# A minibinder against a Leptospirillum nitrite reductase subunit

A lone tryptophan, preceded in the chain by a histidine and a methionine, marks the site considered here on a subunit of assimilatory nitrite reductase from Leptospirillum. A minibinder of 78 residues faces this site with its second and third helices. Every structure, and every gain, loss or tie, is a computed estimate rather than a measurement.

Target sequence: MKRMPLELSVPIPEKGGVSVEVGSRAVAVFKVDGKIRAIDNTCPHRGGPLAEGPLDGSVVRCPLHMWAFDVTTGISSNRPGVQVGCYEVVEEGGRHFISLPD

Starting binder: SLAATMAVFNDFMAKLQEIIDDLKAQGSPLLDQVKLMKEKQEKQALKLIREGKITAAELKESADEALENIREYVRKNQ

Predicted starting complex, target first:
Amino acid sequence: MKRMPLELSVPIPEKGGVSVEVGSRAVAVFKVDGKIRAIDNTCPHRGGPLAEGPLDGSVVRCPLHMWAFDVTTGISSNRPGVQVGCYEVVEEGGRHFISLPD
Amino acid sequence: SLAATMAVFNDFMAKLQEIIDDLKAQGSPLLDQVKLMKEKQEKQALKLIREGKITAAELKESADEALENIREYVRKNQ
Repeated sequence: MKRMPLELSVPIPEKGGVSVEVGSRAVAVFKVDGKIRAIDNTCPHRGGPLAEGPLDGSVVRCPLHMWAFDVTTGISSNRPGVQVGCYEVVEEGGRHFISLPD
Repeated sequence: SLAATMAVFNDFMAKLQEIIDDLKAQGSPLLDQVKLMKEKQEKQALKLIREGKITAAELKESADEALENIREYVRKNQ
């Protein structure tokens, strides 16, 4: 795991997310219950942008085919055995950092 | 062909619009959400068509899956 800055240049929407590039990864970033949550932005089905889908509680749906993912775990709630990466985000000194695989 | 692919696209958009029209007639709270989904579907499909990255058959398969899943979502959340 490698800790990298998470640059939030725009506010995170209350009922959606933002896509942030960290290194070569696109990461979908959400705020759920006051906590920053991060998953892969690319839906494993056909590459839909998860940050752009509807968010209900902790569950985001890919806007292309409605595959649903819990942003706190990365696990799909409606496609058994399917998941995306889910990454720890911490705040230190008013800045955010994300832990990504090497 | 491009003509075949555009025919599939137009049919897909029409079917999404039928879902939207039904939600509007019912006064459904899901109306705005499904309108947004249609916008995302339209944008993505047109991008792939413009870039030559999708065939008519591939678009038809993707569209049928999207419609099935969106109809299921609507049914479960009303």

Each trial mutates the reference, meaning the best binder so far, and is compared with it. The starting design is the first reference.

## Helix 3 and the target's histidines

Is A66->L predicted to be beneficial, detrimental or neutral? Detrimental. Binder A66, on helix 3, only grazes target L64 and H65, and the leucine variant cannot be placed on the target with confidence. There may be too little room here for a larger side chain.

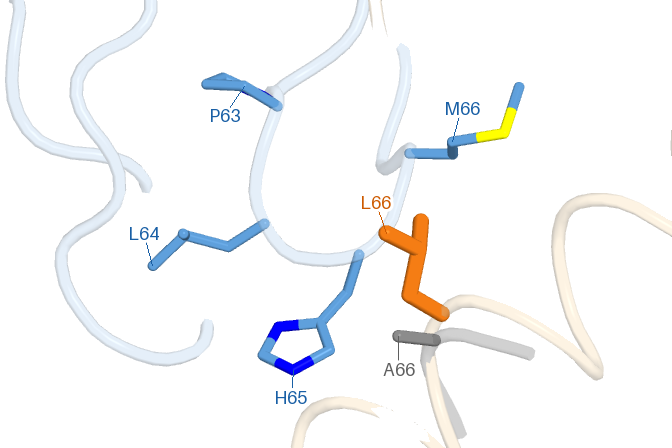
A66->L is shown with the old side chain in gray, the new one in orange, and target P63, L64, H65 and M66 in blue. The close-ups each come from a single predicted structure, whose polar contacts are dashed; the description keeps to bonds found in a majority of the models.

Is the E65->H variant expected to bind more strongly than the reference? No, far more weakly. Binder E65, on helix 3, hydrogen-bonds to target H45 and W67 while resting against target H65. Histidine leaves no dependable pose, perhaps because its ring cannot reproduce the bonds of a carboxylate.

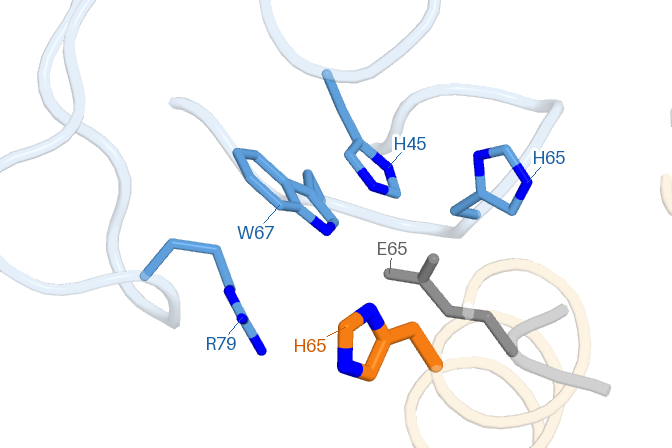
E65->H is shown with target H45, H65, W67 and R79.

Does M37->Q + E65->T strengthen predicted binding? No, it weakens it greatly. Binder M37, on helix 2, lies against target P54 and M66. Glutamine makes that position polar, while threonine shortens and neutralizes binder position 65. The resulting pose is uncertain, and either mutation or both could be responsible.

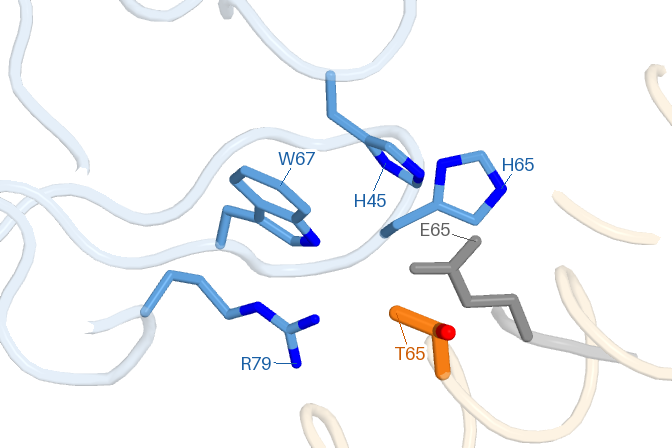
E65->T appears beside target H45, H65, W67 and R79.

Is E65->D computed to help, harm or make no difference? It does great harm, and no reliable pose emerges. Aspartate keeps the negative charge but is one carbon shorter. Charge alone thus seems insufficient: the carboxylate probably needs glutamate's length to reach target H45 and W67.

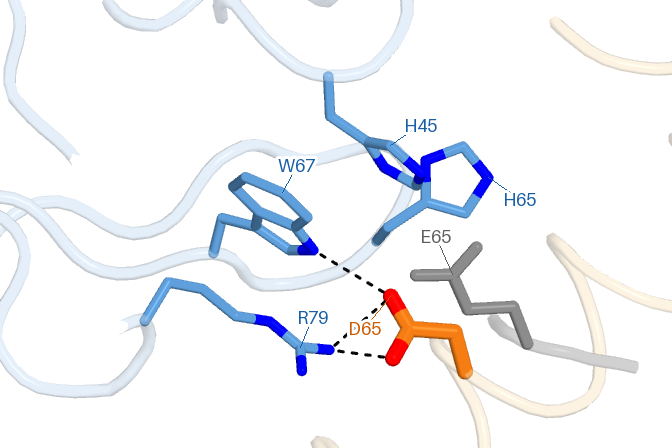
Target H45, H65, W67 and R79 are drawn around E65->D.

Is E61->Q + E65->I a stronger predicted binder than the reference? No, a much weaker one, with no clear placement. Binder E61, on helix 3, only brushes target R46, whereas isoleucine cannot make the hydrogen bonds of binder E65. The latter is the likelier cause, though this trial does not separate them.

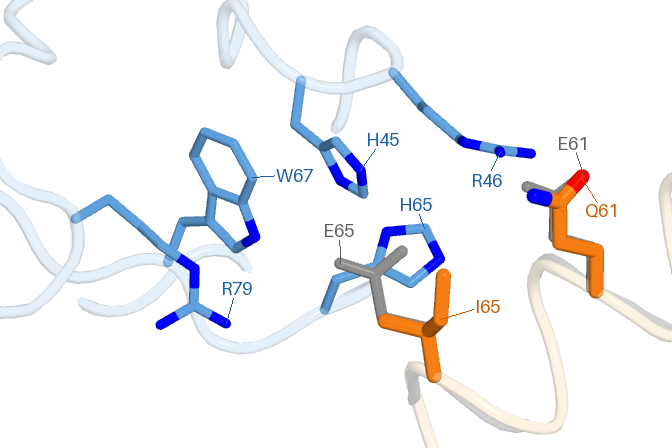
E61->Q + E65->I is laid onto the earlier design's pose, with target H45, R46, H65, W67 and R79.

Does K40->R + E65->Q strengthen modelled binding? No, binding falls sharply and the pose is unresolved. Binder K40, on helix 2, forms a salt bridge with target E52 and touches target P63. Arginine keeps that charge in a bulkier group, while glutamine keeps glutamate's length without its charge. Both mutations look conservative, and their separate costs are unknown.

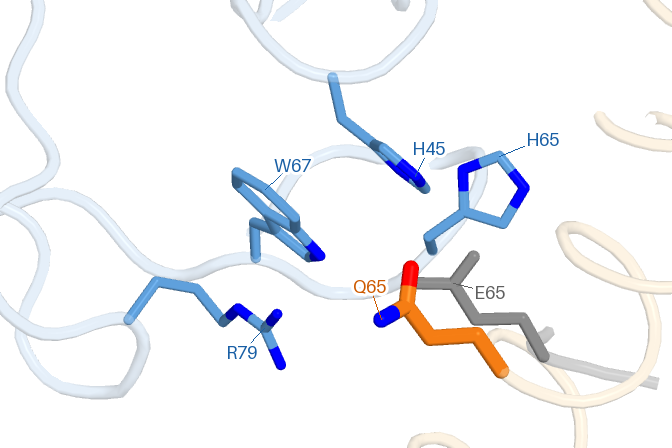
E65->Q is seen with target H45, H65, W67 and R79.

Is the predicted effect of E65->Y favorable, unfavorable or neutral? Unfavorable, though less severely than the earlier replacements here. Again the binder has no trustworthy pose. Tyrosine can hydrogen-bond, but like those replacements it presumably cannot put an acidic group where target H45 and W67 meet the glutamate.

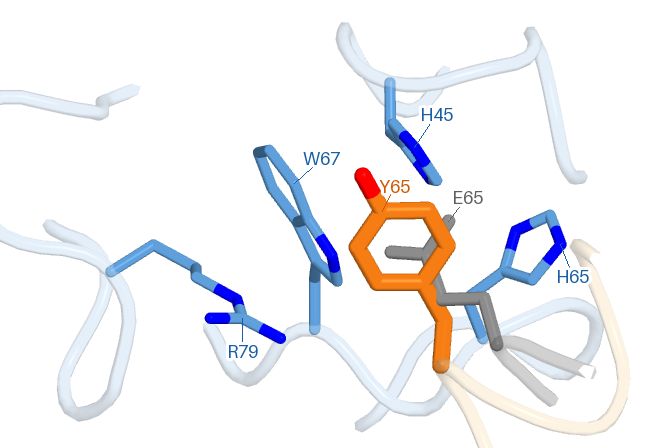
E65->Y is drawn near target H45, H65, W67 and R79.

Is the E58->Q variant predicted to bind more tightly than the reference? No, about equally. Either residue at this helix 3 position merely skims target R46, so this negative charge appears dispensable. The starting design remains the reference.

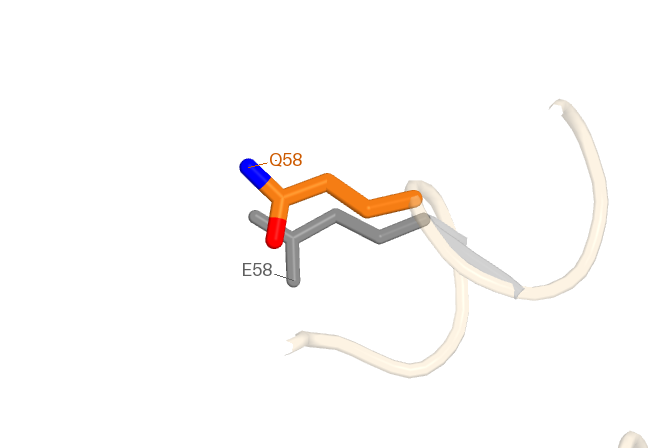
E58->Q is shown with no target residue close enough to draw.

## The patch at target P54 and M66

Does M37->L + N69->L improve computed binding? No, binding weakens and the pose becomes doubtful. Binder N69, on helix 3, hydrogen-bonds to the backbone of target H65 and touches target M66. A leucine side chain cannot make that bond, and at binder position 37 its branching may fit target P54 and M66 less well than flexible methionine. Either could explain the loss.

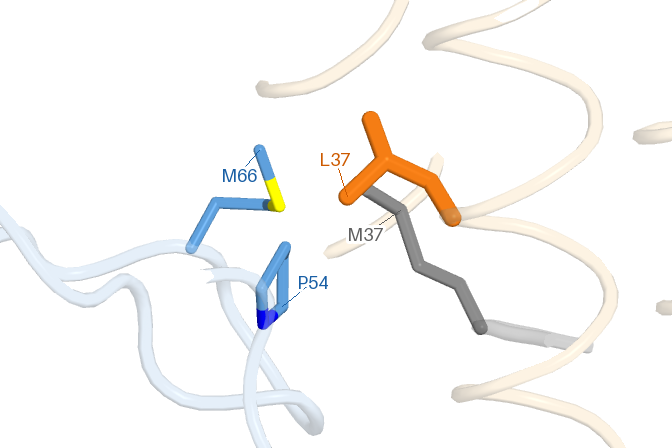
M37->L appears with target P54 and M66.

Is M37->R expected to be beneficial, detrimental or neutral? Strongly detrimental, leaving no convincing pose. Methionine offers a nonpolar surface to target P54 and M66, and a large charged group is probably costly to bury against them.

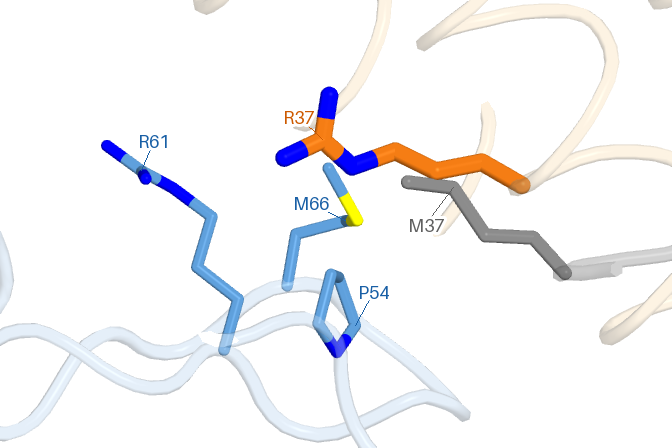
M37->R is shown beside target P54, R61 and M66.

Is the Y73->W variant a stronger predicted binder than the reference? Yes, stronger. Binder Y73, on helix 3, rests on target R61 and M66. Tryptophan keeps both contacts and also reaches target P54, while binder M37 gains contact with target P63. The broader ring plausibly covers more of this largely nonpolar patch. The Y73->W variant becomes the reference.

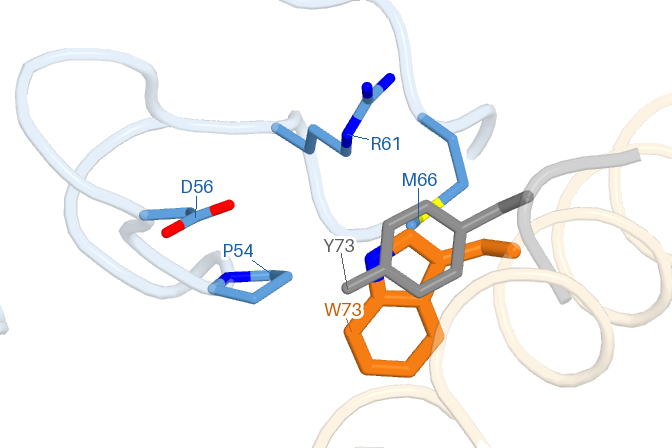
Y73->W is drawn with target P54, D56, R61 and M66.

## Helix 2 along the target's loops

Does Q44->Y strengthen predicted binding? No, binding gets weaker. In the reference, binder Q44 on helix 2 hydrogen-bonds to the backbone of target R46 and touches target L64. Tyrosine retains both interactions and adds packing against target R46, so the contacts do not explain the loss.

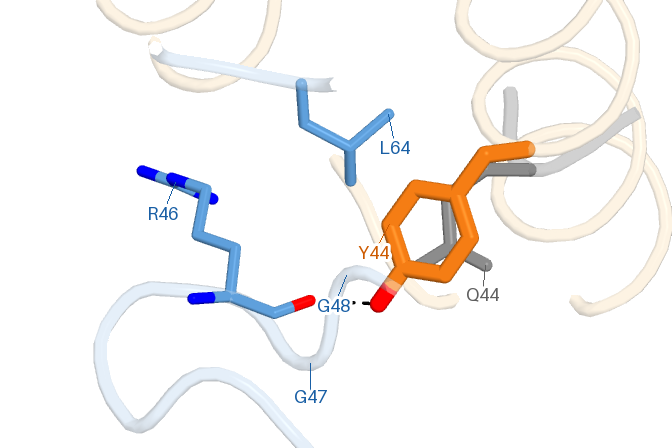
Q44->Y appears near target R46, G47, G48 and L64.

Is Q33->M modelled as helpful, harmful or neutral? Very helpful. Binder Q33, on helix 2, hardly reaches target P54, whereas methionine settles against target G53 and P54. Binder L36 also gains contact with target E52. A flexible nonpolar chain probably suits this glycine and proline surface better than an amide does. Q33->M joins Y73->W in the reference.

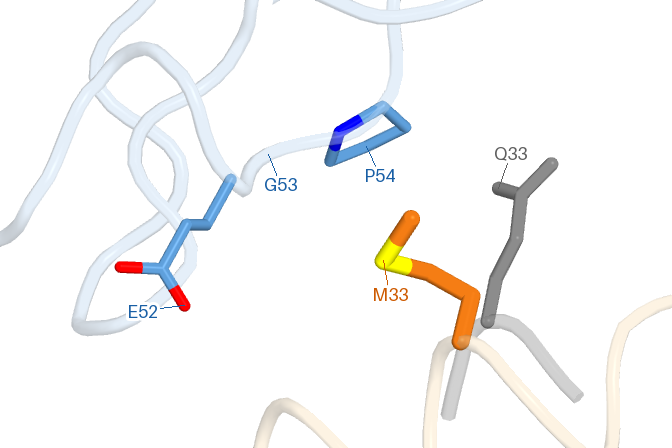
Q33->M is shown with target E52, G53 and P54.

Is Q44->V + S62->I expected to bind more strongly than the reference? Yes, and both mutations are carried forward. Binder position 44 trades its hydrogen bond to the backbone of target R46 for packing against target E52 and P63. On helix 3, binder position 62 trades a hydrogen bond to target H65 for packing against target L64 and H65.

The pose also shifts: binder M33 leaves target G53 and P54 for target D56, and binder L36 leaves target E52 for target K15 and P54. Branched nonpolar side chains may seat the helices better on these loops, but neither mutation can take the credit alone.

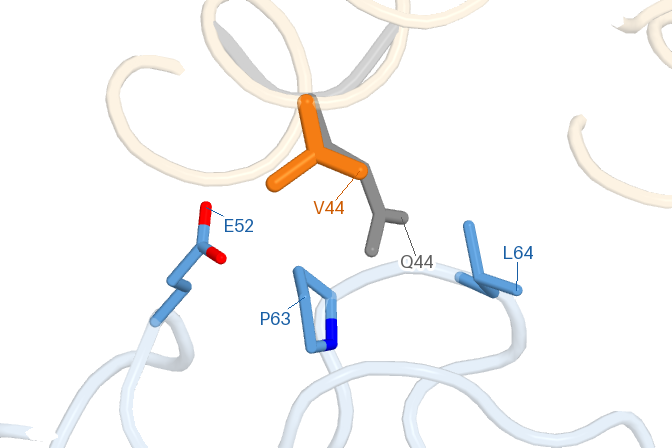
Q44->V is shown with target E52, P63 and L64, with the old binder laid onto the new pose.

Does M37->D strengthen computed binding? No, it weakens it. Aspartate forms a salt bridge with target R61 and still touches target M66, but loses target P54, which binder M33 now contacts. As with arginine here, a charged side chain seems a poor exchange for methionine's nonpolar packing, even when the charge finds a partner.

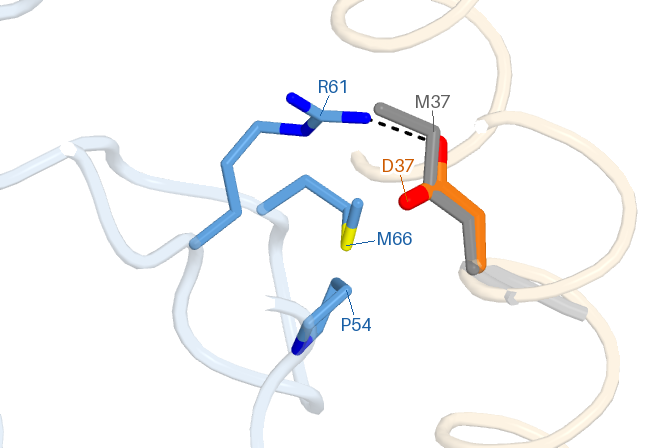
M37->D is drawn beside target P54, R61 and M66.

## The two helices facing target P63 to M66 and E52

Is N69->W predicted to be a gain, a loss or a tie? A large loss. Tryptophan lies against target M66 but gives up asparagine's hydrogen bond to the backbone of target H65. Its neighbors suffer too: binder E65 loses its bond to target W67, binder A66 parts from target H65, and binder W73 from target R61. Together with the earlier leucine variant, this suggests a need for a compact polar side chain.

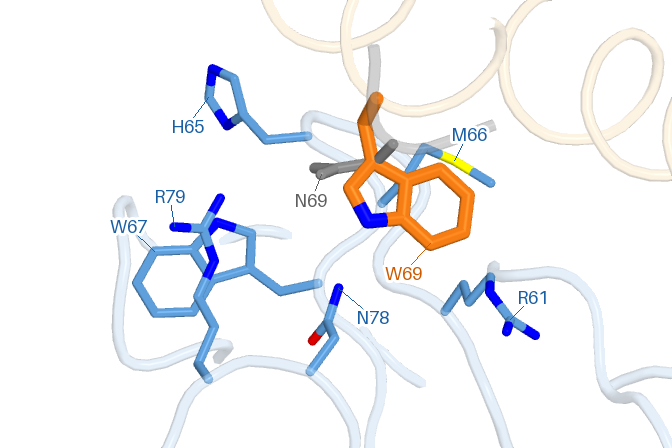
N69->W appears with target R61, H65, M66, W67, N78 and R79.

Is the A66->W variant a stronger modelled binder than the reference? No, far weaker. Binder A66 now sits against target H65. Tryptophan keeps that contact, touches target M66 and hydrogen-bonds to the backbone of target P63, while binder N69 also reaches target M66.

However, binder Q41 on helix 2 loses its bond to the backbone of target L64 and its packing against target P63 and M66. Crowding is a plausible cause, and would also account for the earlier result with leucine here.

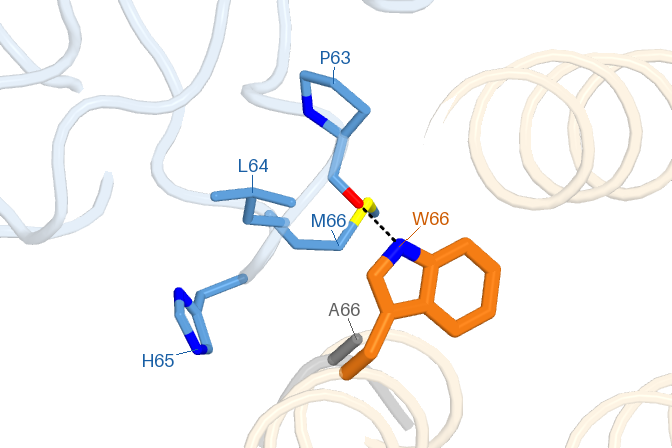
A66->W is seen with target P63, L64, H65 and M66.

Does I70->F strengthen predicted binding? No, binding drops steeply. Both residues at this helix 3 position lie against target M66, so the contacts leave the result unexplained. The rigid ring may simply fit the space less well.

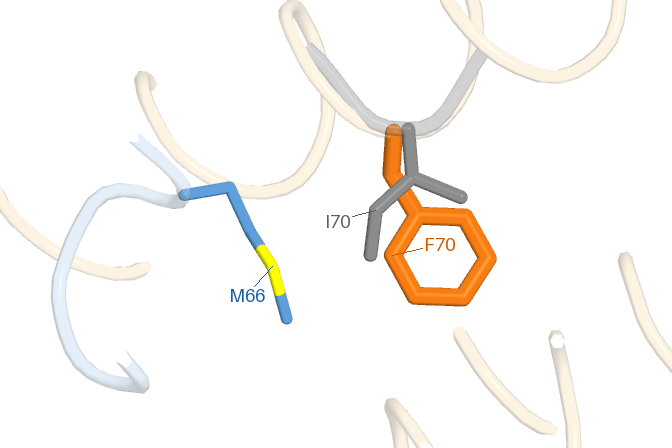
I70->F is shown next to target M66.

Is K47->N computed to be beneficial, detrimental or neutral? About neutral, and the reference is unchanged. Binder K47, on helix 2, makes only glancing contact with target E52, and asparagine has no consistent target contact. There seems to be little to lose here.

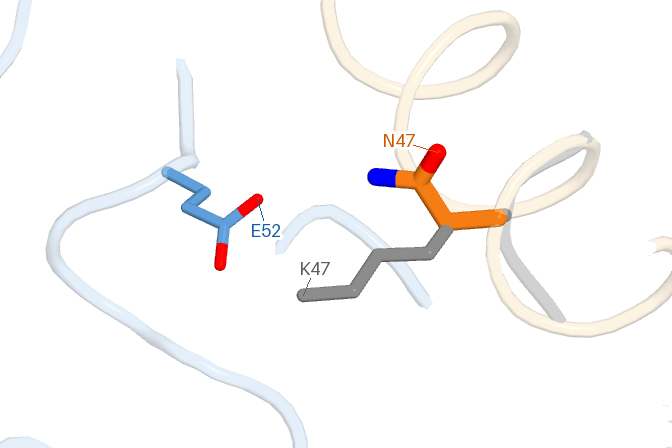
K47->N is drawn with target E52.

## The whole interface

The best design carries Q33->M + Q44->V + S62->I + Y73->W. It is predicted to bind far better than the starting design, and its interface is modelled with confidence.

Final binder: SLAATMAVFNDFMAKLQEIIDDLKAQGSPLLDMVKLMKEKQEKVALKLIREGKITAAELKEIADEALENIREWVRKNQ

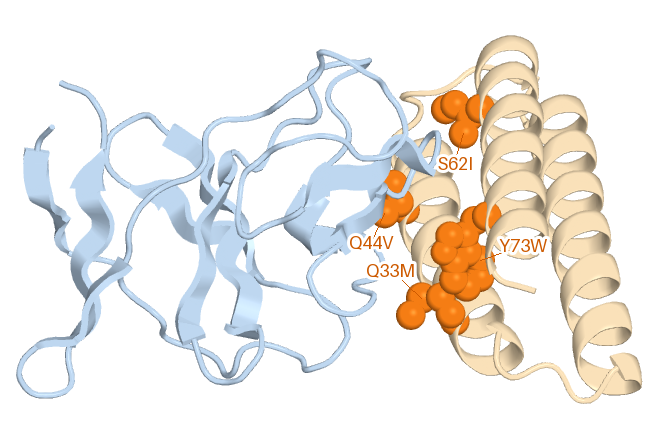
The final complex has the target in pale blue and the binder in pale orange, with side chains that differ from the start as orange spheres.

On the polar side of the site, the predictions favor glutamate at binder position 65. In the final pose it rests on target H65, hydrogen-bonds to target W67 and forms a salt bridge with target R79. They also favor keeping amides that bond to the target backbone: binder N69 to target H65, and binder Q41, never itself mutated, to target P63 and L64.

Around these bonds, the predictions favor well-fitted nonpolar side chains. Binder M37 and I70 meet target M66, the broad ring of binder W73 covers target R61, and flexible binder M33 reaches target D56. Binder V44 and I62, supported only as a pair, flank the target loop from P63 to H65, where binder A66 is best left small.

The predictions argue against replacing binder E65, even with aspartate, against charge at binder position 37, and against aromatic rings at binder positions 44, 66, 69 and 70. They favor judging each new contact by what it displaces as well as by what it adds.